# Interface mutations in a minibinder against anaerobic ribonucleoside triphosphate reductase

The target is a bacterial anaerobic ribonucleoside triphosphate reductase, possibly a single domain of it.

Target sequence: MTPHVMKRDGCKVPFKSERINEAILRAAKAAGVDDADYCATVAEVVSQQMQGRAQVDISEIQTAVENQLMSGPYKQLARAYIEYRHDRDSQREKRGRLNQEISRPG

Starting binder: DPDREELRFRIEILQLLLKIFERRAGRDSREAQRYRRRYQNLRRRVNNGDTSRRVRREIQQLYQVLRRALDEYYDLRGDDDDPFFQ

This is the structural model for those sequences.
Amino acid sequence: MTPHVMKRDGCKVPFKSERINEAILRAAKAAGVDDADYCATVAEVVSQQMQGRAQVDISEIQTAVENQLMSGPYKQLARAYIEYRHDRDSQREKRGRLNQEISRPG
Amino acid sequence: DPDREELRFRIEILQLLLKIFERRAGRDSREAQRYRRRYQNLRRRVNNGDTSRRVRREIQQLYQVLRRALDEYYDLRGDDDDPFFQ
């Protein structure tokens, strides 16, 4: 019932829906979305999509989360999640700027 | 129309991913030029009101291609700073 997650380095870890929820909550905080119930709902929906699988890749989980968020009511949350995942150099630069001023590259 | 609004948002996401890919691979690359042409075609069709199953499928296909290309880029650099598992 609990699948294993294949990380990019080949390591396997048990699937935990809590990690999905935590990742969405971090993106929600960055996007100014205060709806923890919605975040938990998305994590549960994605977790249910992965049931019956012995193994899932992290990329499959991330794709499922991104698709749920893109269809959801908080477009800013979906964008923040996708940017955080796919533009890591820009996100690291934004964190450095928060120590001095607020600035967002376009 | 909520369906059109969602498709327009998904087009915005394709543009975001394409810009990130172009920054990494260069706008001159054959892959970047092909992806931008597909993106421009899909954007035009959605802007013209196309909400068909075919357009939705093609948007999803390009999304997956760009997503895999960006994942491969970070894998080749050994960058495993994935926010999902921080």

Nothing here has been measured: all structures and effects on binding are computed predictions.

## The first helix, third helix and terminal loop

Trial 1 puts tryptophan in place of Glu6 and valine in place of Glu12, both on the binder's first helix, and leucine in place of Phe85 in its terminal loop. In the complex, this is predicted to be an affinity-reducing change. Position 6 loses its hydrogen bond to target Ser71, and valine cannot keep the salt bridge to target Arg79. Leu85 retains target Ile58 but leaves Val5 and Arg19. Binder Arg10 also loses hydrogen bonds, so the cost may be widely spread.

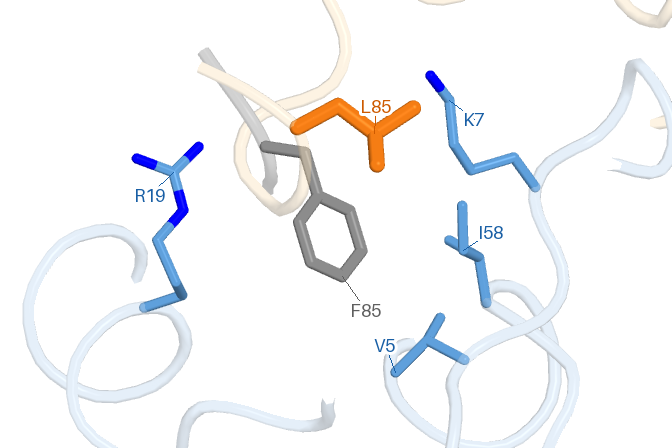
Leucine in place of Phe85 near target Val5, Arg19 and Ile58, with the old side chain gray, the new one orange and target residues blue. In every panel, a dashed line is a polar contact in that particular model; only those that persist from model to model count as bonds in the text.

Trial 2 introduces asparagine in place of Glu6, threonine in place of Arg67 on the third helix, and tyrosine in place of Asp80 in the loop. The combination raises predicted affinity and becomes the baseline. Asn6 hydrogen-bonds to the backbone of target Met70 instead of to Ser71. Arg67, although hydrogen-bonded to target Thr63, lay near the positive Arg85, whereas the neutral Thr67 packs against target His86. Similarly, Asp80 faced the negative target Asp9, whereas Tyr80 rests on Arg8 and Asp9. Exchanging repulsion for packing is a plausible source of the gain.

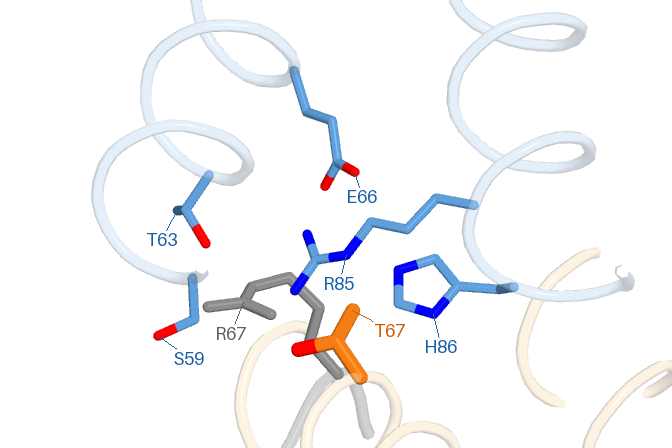
Threonine in place of Arg67, with target Thr63, Arg85 and His86.

Trial 3 places lysine instead of Leu16 on the first helix, with asparagine in place of Asp81 and tyrosine in place of Phe84 in the loop. Against the baseline, the variant loses on predicted affinity. Lys16 turns packing on target Glu83 into a salt bridge, but Asn81 gives up a salt bridge to target Arg92 and a backbone bond to Arg88. Tyr84 shifts from target Ala23, Gln62 and Val65 toward Val5 and Arg19, hydrogen-bonding to the target's backbone at Lys16. The new polar contacts apparently fail to repay the rearrangement.

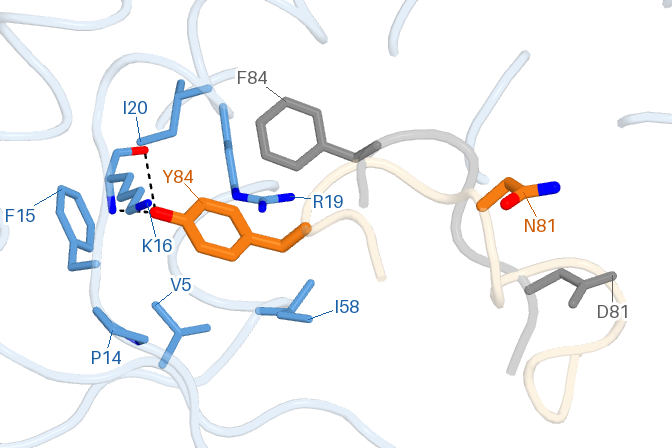
Tyrosine in place of Phe84 and asparagine in place of Asp81, with the old binder laid onto the new pose, near target Lys16, Arg19 and Ile58.

## The face around target Met70 and His86

Trial 4 alters the first helix, with glutamine in place of both Glu12 and Leu16, and leucine in place of Ile20. Predicted affinity stays about where it was, and the baseline is kept. Gln12 loses the salt bridge to target Arg79, but Gln16 hydrogen-bonds to that residue and to Glu83. Leu20 packs on target His86 rather than Asp87, and binder Arg23 loses its bridge to Asp87. These salt bridges therefore seem dispensable, or at least replaceable.

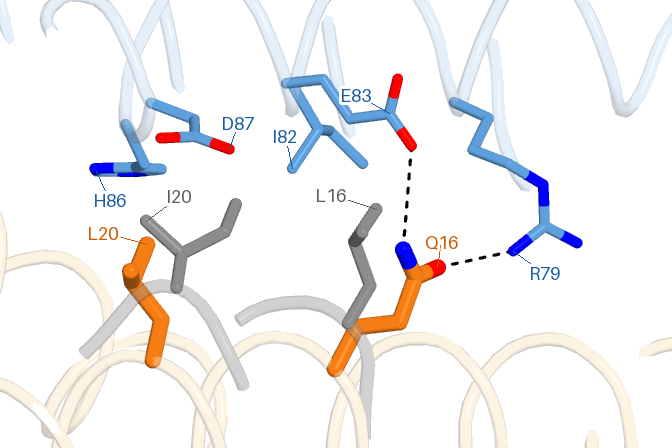
Glutamine in place of Leu16 and leucine in place of Ile20, with target Arg79, Glu83, His86 and Asp87.

If trial 5 introduces tryptophan in place of Phe9 and arginine in place of Ile20 on the first helix, with phenylalanine in place of Tyr73 on the third, we expect much looser binding. Trp9 keeps the packing on target Met70, Lys75 and Ala78, and Arg20 adds a salt bridge to target Asp87. Phe73, however, lacks the hydroxyl that bonded to target Asp89. Binder Arg10 and Glu12 also lose their bonds to target Asn67 and Arg79, respectively, which suggests a less well-seated helix.

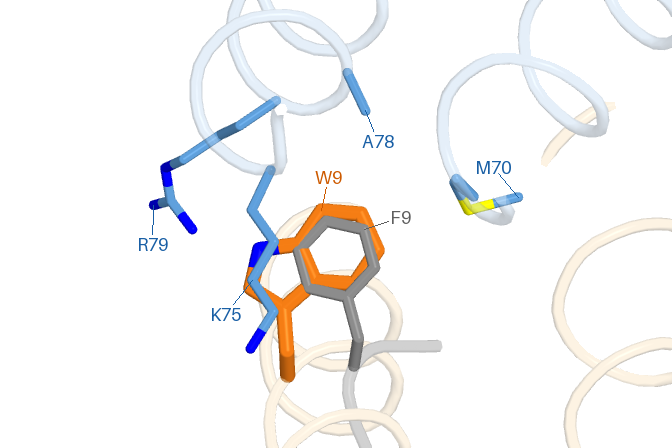
Tryptophan in place of Phe9, with target Met70, Lys75 and Ala78.

Trial 6 has methionine in place of both Phe9 and Leu17 on the first helix, and threonine in place of Asp79 in the loop. The model treats this as weakening binding. Met9 no longer packs on target Ala78, and Met17 moves from target His86 to Ile82. Asp79 had paired with target Arg88 and Arg92, which may outweigh its proximity to Asp89; neutral threonine forms no such bridges. Binder Arg10 and Glu12 lose the same bonds as in trial 5.

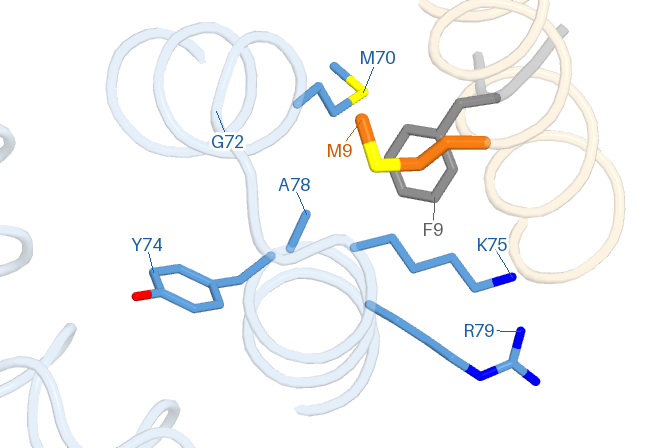
Methionine in place of Phe9, with target Met70, Lys75 and Ala78.

## The loop and its neighboring helices

Trial 7 combines glutamine in place of Leu17, leucine in place of Arg77 on the third helix, and isoleucine in place of Tyr80. The predicted effect is strongly affinity-reducing. None of the new side chains holds a steady contact. The binder thus forfeits Leu17's packing on target His86, Arg77's salt bridge to target Asp89, and the ring that covered target Arg8 and Asp9. Its Arg10 and Thr67 lose contacts too.

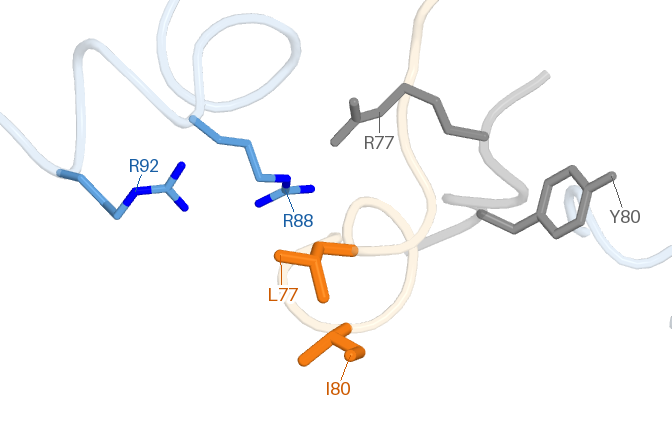
Isoleucine in place of Tyr80 and leucine in place of Arg77, with the old binder laid onto the new pose, near target Arg88 and Arg92.

Trial 8 puts histidine in place of Gln60 on the third helix, tyrosine in place of Arg77, and proline in place of Phe85. Relative to the baseline, this lowers computed affinity. Gln60 only grazed target Asn67, and His60 finds no lasting partner. Tyr77 loses the bridge to target Asp89. Pro85 abandons the partly hydrophobic site at target Lys7, Arg19, Ile58 and Ile61 for Arg88. Neighboring loop contacts also disappear, perhaps because proline restricts the backbone.

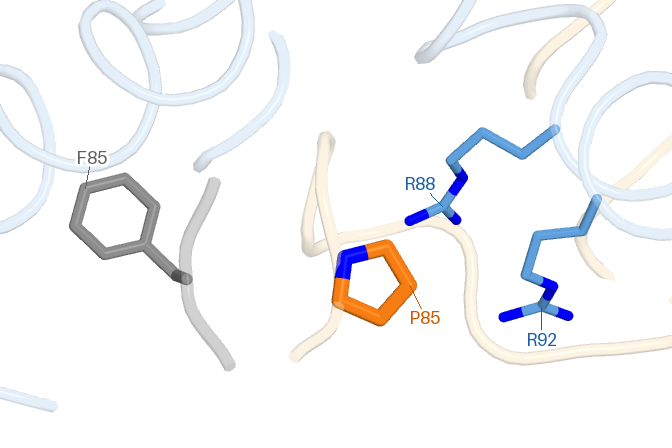
Proline in place of Phe85, with the old binder laid onto the new pose, near target Arg88 and Arg92.

Trial 9 uses leucine in place of Phe9, phenylalanine in place of Tyr80, and tryptophan in place of Phe85. The variant roughly ties on predicted affinity and is not retained. Leu9 keeps target Met70 and Lys75 but not Ala78. Phe80 packs as tyrosine did, suggesting that the ring matters more than the hydroxyl. Trp85 still covers target Ile58 and Ile61 and adds Val5 and Ile20, possibly offsetting contacts lost by binder Arg10, Thr67 and Asp75.

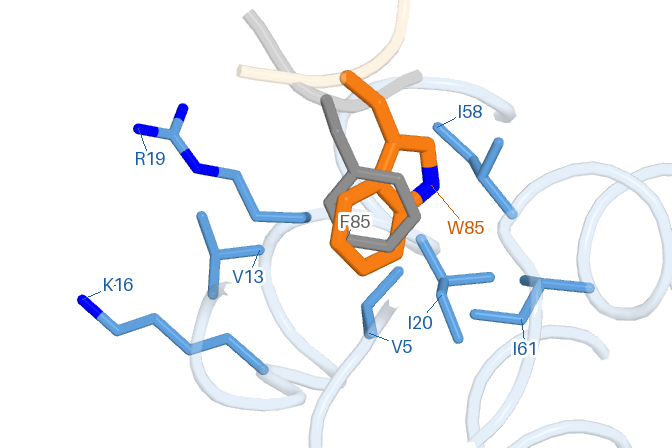
Tryptophan in place of Phe85, with target Val5, Arg19, Ile20, Ile58 and Ile61.

With phenylalanine in place of Arg10, lysine in place of Glu12, and arginine in place of Tyr74 on the third helix, predicted affinity falls in trial 10. Phe10 packs on target Met70 but cannot reproduce arginine's hydrogen bonds to Asn67 and Ser71. Lys12 loses the bridge to target Arg79. Tyr74 had packed on target His86 and Arg88; its replacement makes new hydrogen bonds but brings positive charge close to target Arg8 and Arg85, which is probably unfavorable.

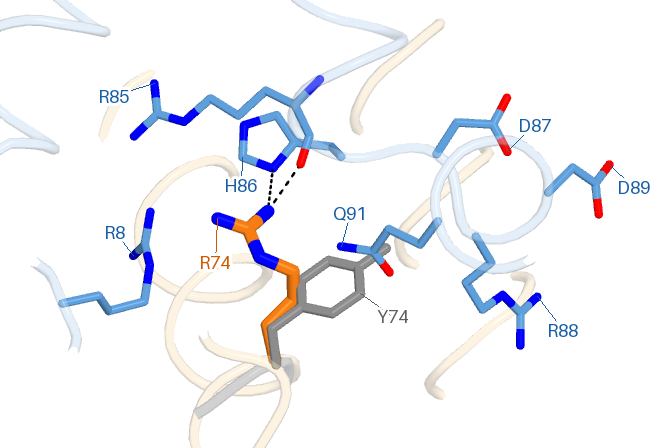
Arginine in place of Tyr74, with target Arg8, Arg85, His86 and Arg88.

If trial 11 introduces tryptophan in place of Gln60 and leucine in place of both Phe84 and Phe85, we expect tighter binding, and this variant becomes the baseline. The broad ring of Trp60 packs on target Thr63 and Asn67. Leu85 takes over much of Phe84's former site, including target Ile20, Ala23, Ile58, Ile61 and Gln62. Leu84 moves onto target Arg26, Tyr81 and Tyr84, with a backbone bond to Arg26. Binder Asp81 loses its bridge to target Arg92, but the wider packing apparently compensates. Leu85 also appeared in trial 1, so any benefit from it probably depends on its neighbors.

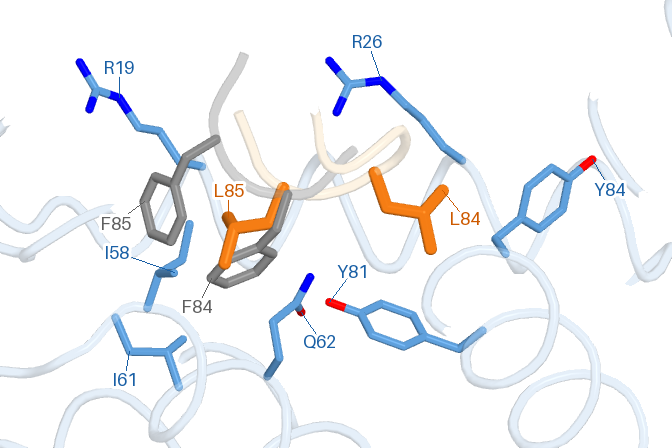
Leucine in place of Phe84 and Phe85, with target Arg26, Ile58, Ile61, Tyr81 and Tyr84.

## Contacts along the target's helices

Trial 12 has glutamine in place of Arg10 and glutamate in place of Arg23 on the first helix, with valine in place of Leu70 on the third. These mutations are predicted to weaken binding greatly. The shorter Gln10 holds none of arginine's contacts with target Asn67, Met70 and Ser71. Glu23 converts a salt bridge with target Asp87 into a like-charge encounter. Val70 still packs on target His86, making the other mutations the likelier causes.

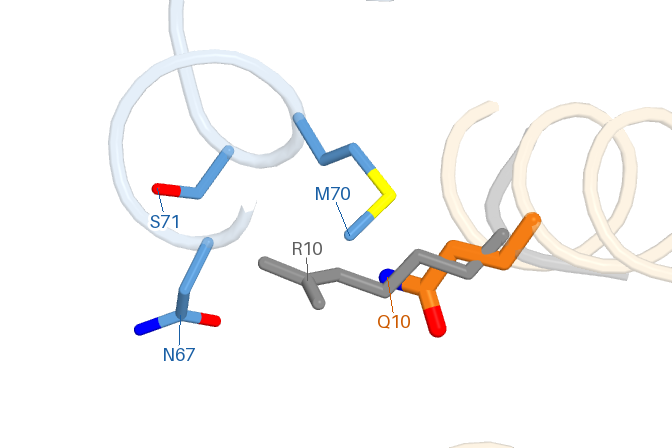
Glutamine in place of Arg10, with target Asn67, Met70 and Ser71.

Trial 13 introduces leucine in place of Ile13 and phenylalanine in place of Leu16 on the first helix, with aspartate in place of Tyr63 on the third. The change is predicted to be strongly affinity-reducing, although the model cannot place the binder reliably. In the baseline, Ile13 and Tyr63 both pack on target Met70 and Ile82, and Leu16 on target Glu83. Tyr63 also hydrogen-bonds to target Glu66. Aspartate might remove hydrophobic cover while repelling that glutamate, but this remains conjecture.

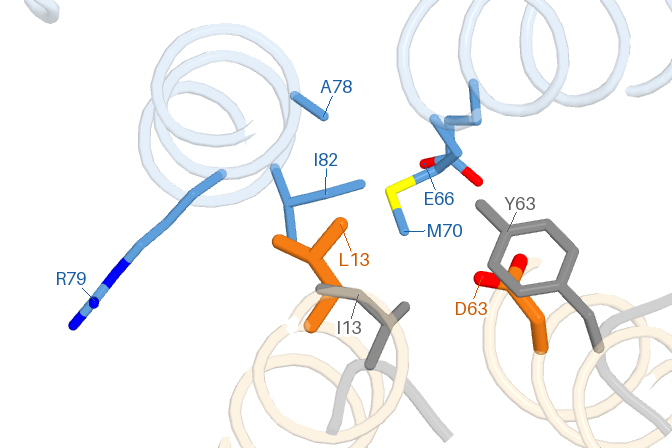
Leucine in place of Ile13 and aspartate in place of Tyr63, with target Glu66, Met70 and Ile82.

Trial 14 puts glutamate in place of Phe9, tyrosine in place of Thr67, and tryptophan in place of Asp79. This sharply lowers predicted affinity, again without a trustworthy binding arrangement. Glutamate would bring charge to the packing site at target Met70 and Ala78, tyrosine might crowd target His86, and tryptophan cannot form salt bridges with target Arg88 and Arg92. No new contacts are available to decide among these explanations.

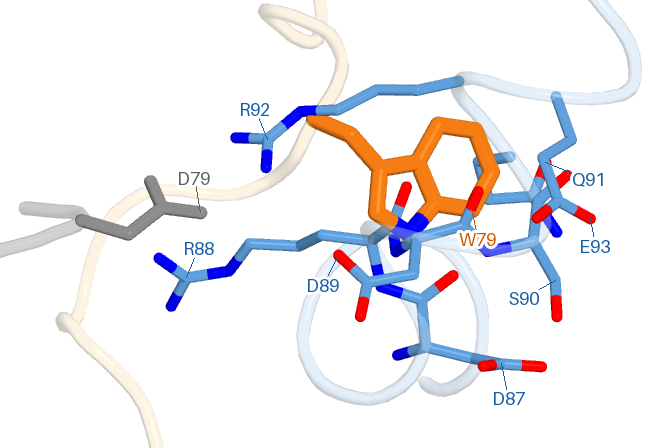
Tryptophan in place of Asp79, with the variant laid onto the earlier design's pose, near target Arg88, Asp89 and Arg92.

## Around target Arg88 and His86

Trial 15 combines glutamine in place of Leu16, lysine in place of Arg23, and tryptophan in place of Asp81. It approximately ties with the baseline on computed affinity and is set aside. Gln16 trades packing on target Glu83 for a bond to the backbone of Arg79, while Lys23 loses the bridge to target Asp87. Trp81 packs on target Tyr84 and Arg88, where aspartate made little contact. Gains and losses may simply cancel.

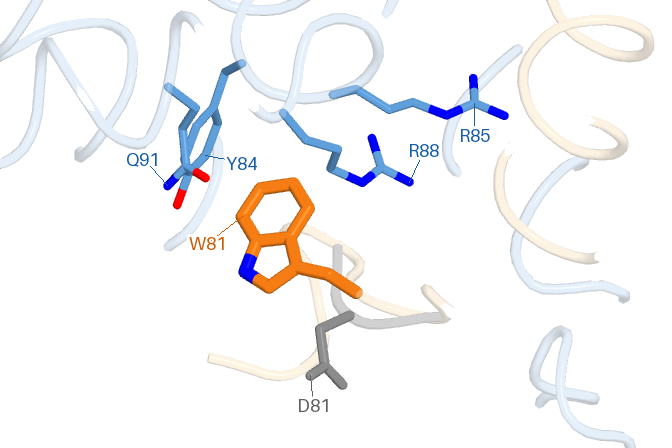
Tryptophan in place of Asp81, with target Tyr84 and Arg88.

In trial 16, with tryptophan in place of Phe9, asparagine in place of Asp81, and aspartate in place of Pro83 in the loop, predicted affinity stays about level, and the baseline stands. Trp9 retains target Met70 and Lys75 but not Ala78, and Asn81 rests on target Arg88. Asp83 exchanges packing on target Tyr84 for a backbone bond to Arg26. The tolerance of Trp9 and Asn81 here suggests that neither alone explains the earlier declines.

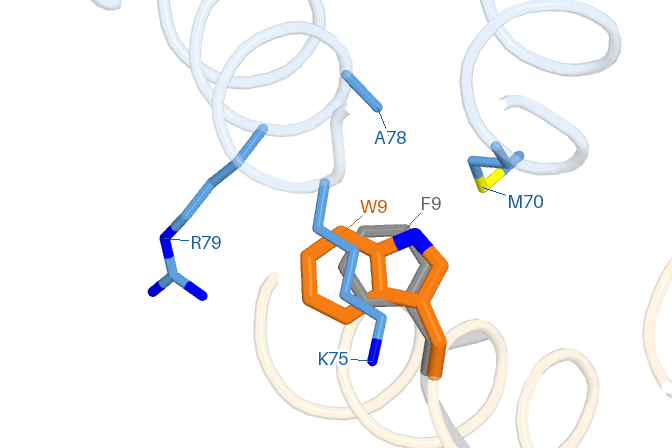
Tryptophan in place of Phe9, with target Met70, Lys75, Ala78 and Arg79.

If trial 17 introduces alanine in place of Arg10, asparagine in place of Leu70, and histidine in place of Tyr80, we expect looser binding. Asn70 keeps the packing on target His86 and adds a hydrogen bond, while His80 preserves the contact with target Arg8 and Asp9. Ala10, however, loses the bonds to target Asn67 and Ser71 and scarcely reaches Met70. Together with reduced packing by binder Tyr63, this is the likeliest explanation.

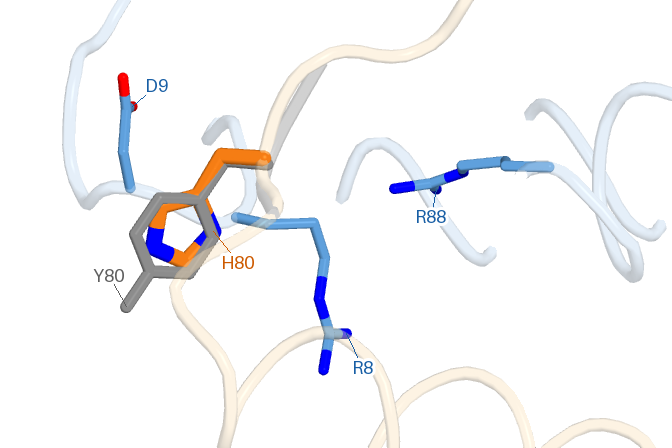
Histidine in place of Tyr80, with target Arg8, Asp9 and Arg88.

## What the target asks of a binder

The best design is that of trial 11, which carries Asn6, Thr67 and Tyr80 from trial 2 together with Trp60, Leu84 and Leu85. Its interface is modelled confidently, and it is predicted to bind far better than the starting binder.

Final binder: DPDRENLRFRIEILQLLLKIFERRAGRDSREAQRYRRRYQNLRRRVNNGDTSRRVRREIWQLYQVLTRALDEYYDLRGDYDDPLLQ

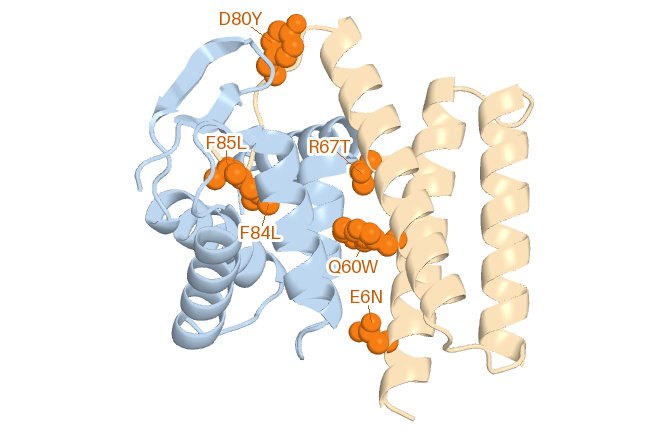
The final complex, with the target pale blue, the binder pale orange and side chains that differ from the start as orange spheres.

Because mutations always come in groups, preferences at single positions are inferred. Around target Met70 and Ile82, the predictions favor hydrophobic side chains at binder positions 9 and 13 and tyrosine at 63. They also favor Arg10, which reaches target Asn67 and Ser71; every variant replacing it fares worse. Nearby, the best design has Asn6 bonding to the target backbone and a large ring at 60.

Around target His86, they favor packing from binder Leu17, Thr67, Leu70 and Tyr74. Binder Tyr73 and Arg77 complement target Asp89, while Asp79 complements target Arg88 and Arg92. In the loop, a ring at 80 suits target Arg8 and Asp9, and leucines at 84 and 85 cover the surface around target Ala23, Ile58, Ile61 and Tyr81. Binder positions 12, 16 and 81 appear more permissive.

The predictions disfavor positive charge at binder positions 67 and 74, negative charge at 9, 23, 63 and 80, and proline at 85. Overall, they favor relieving like-charge encounters and extending packing while keeping the first helix's hydrogen bonds in place.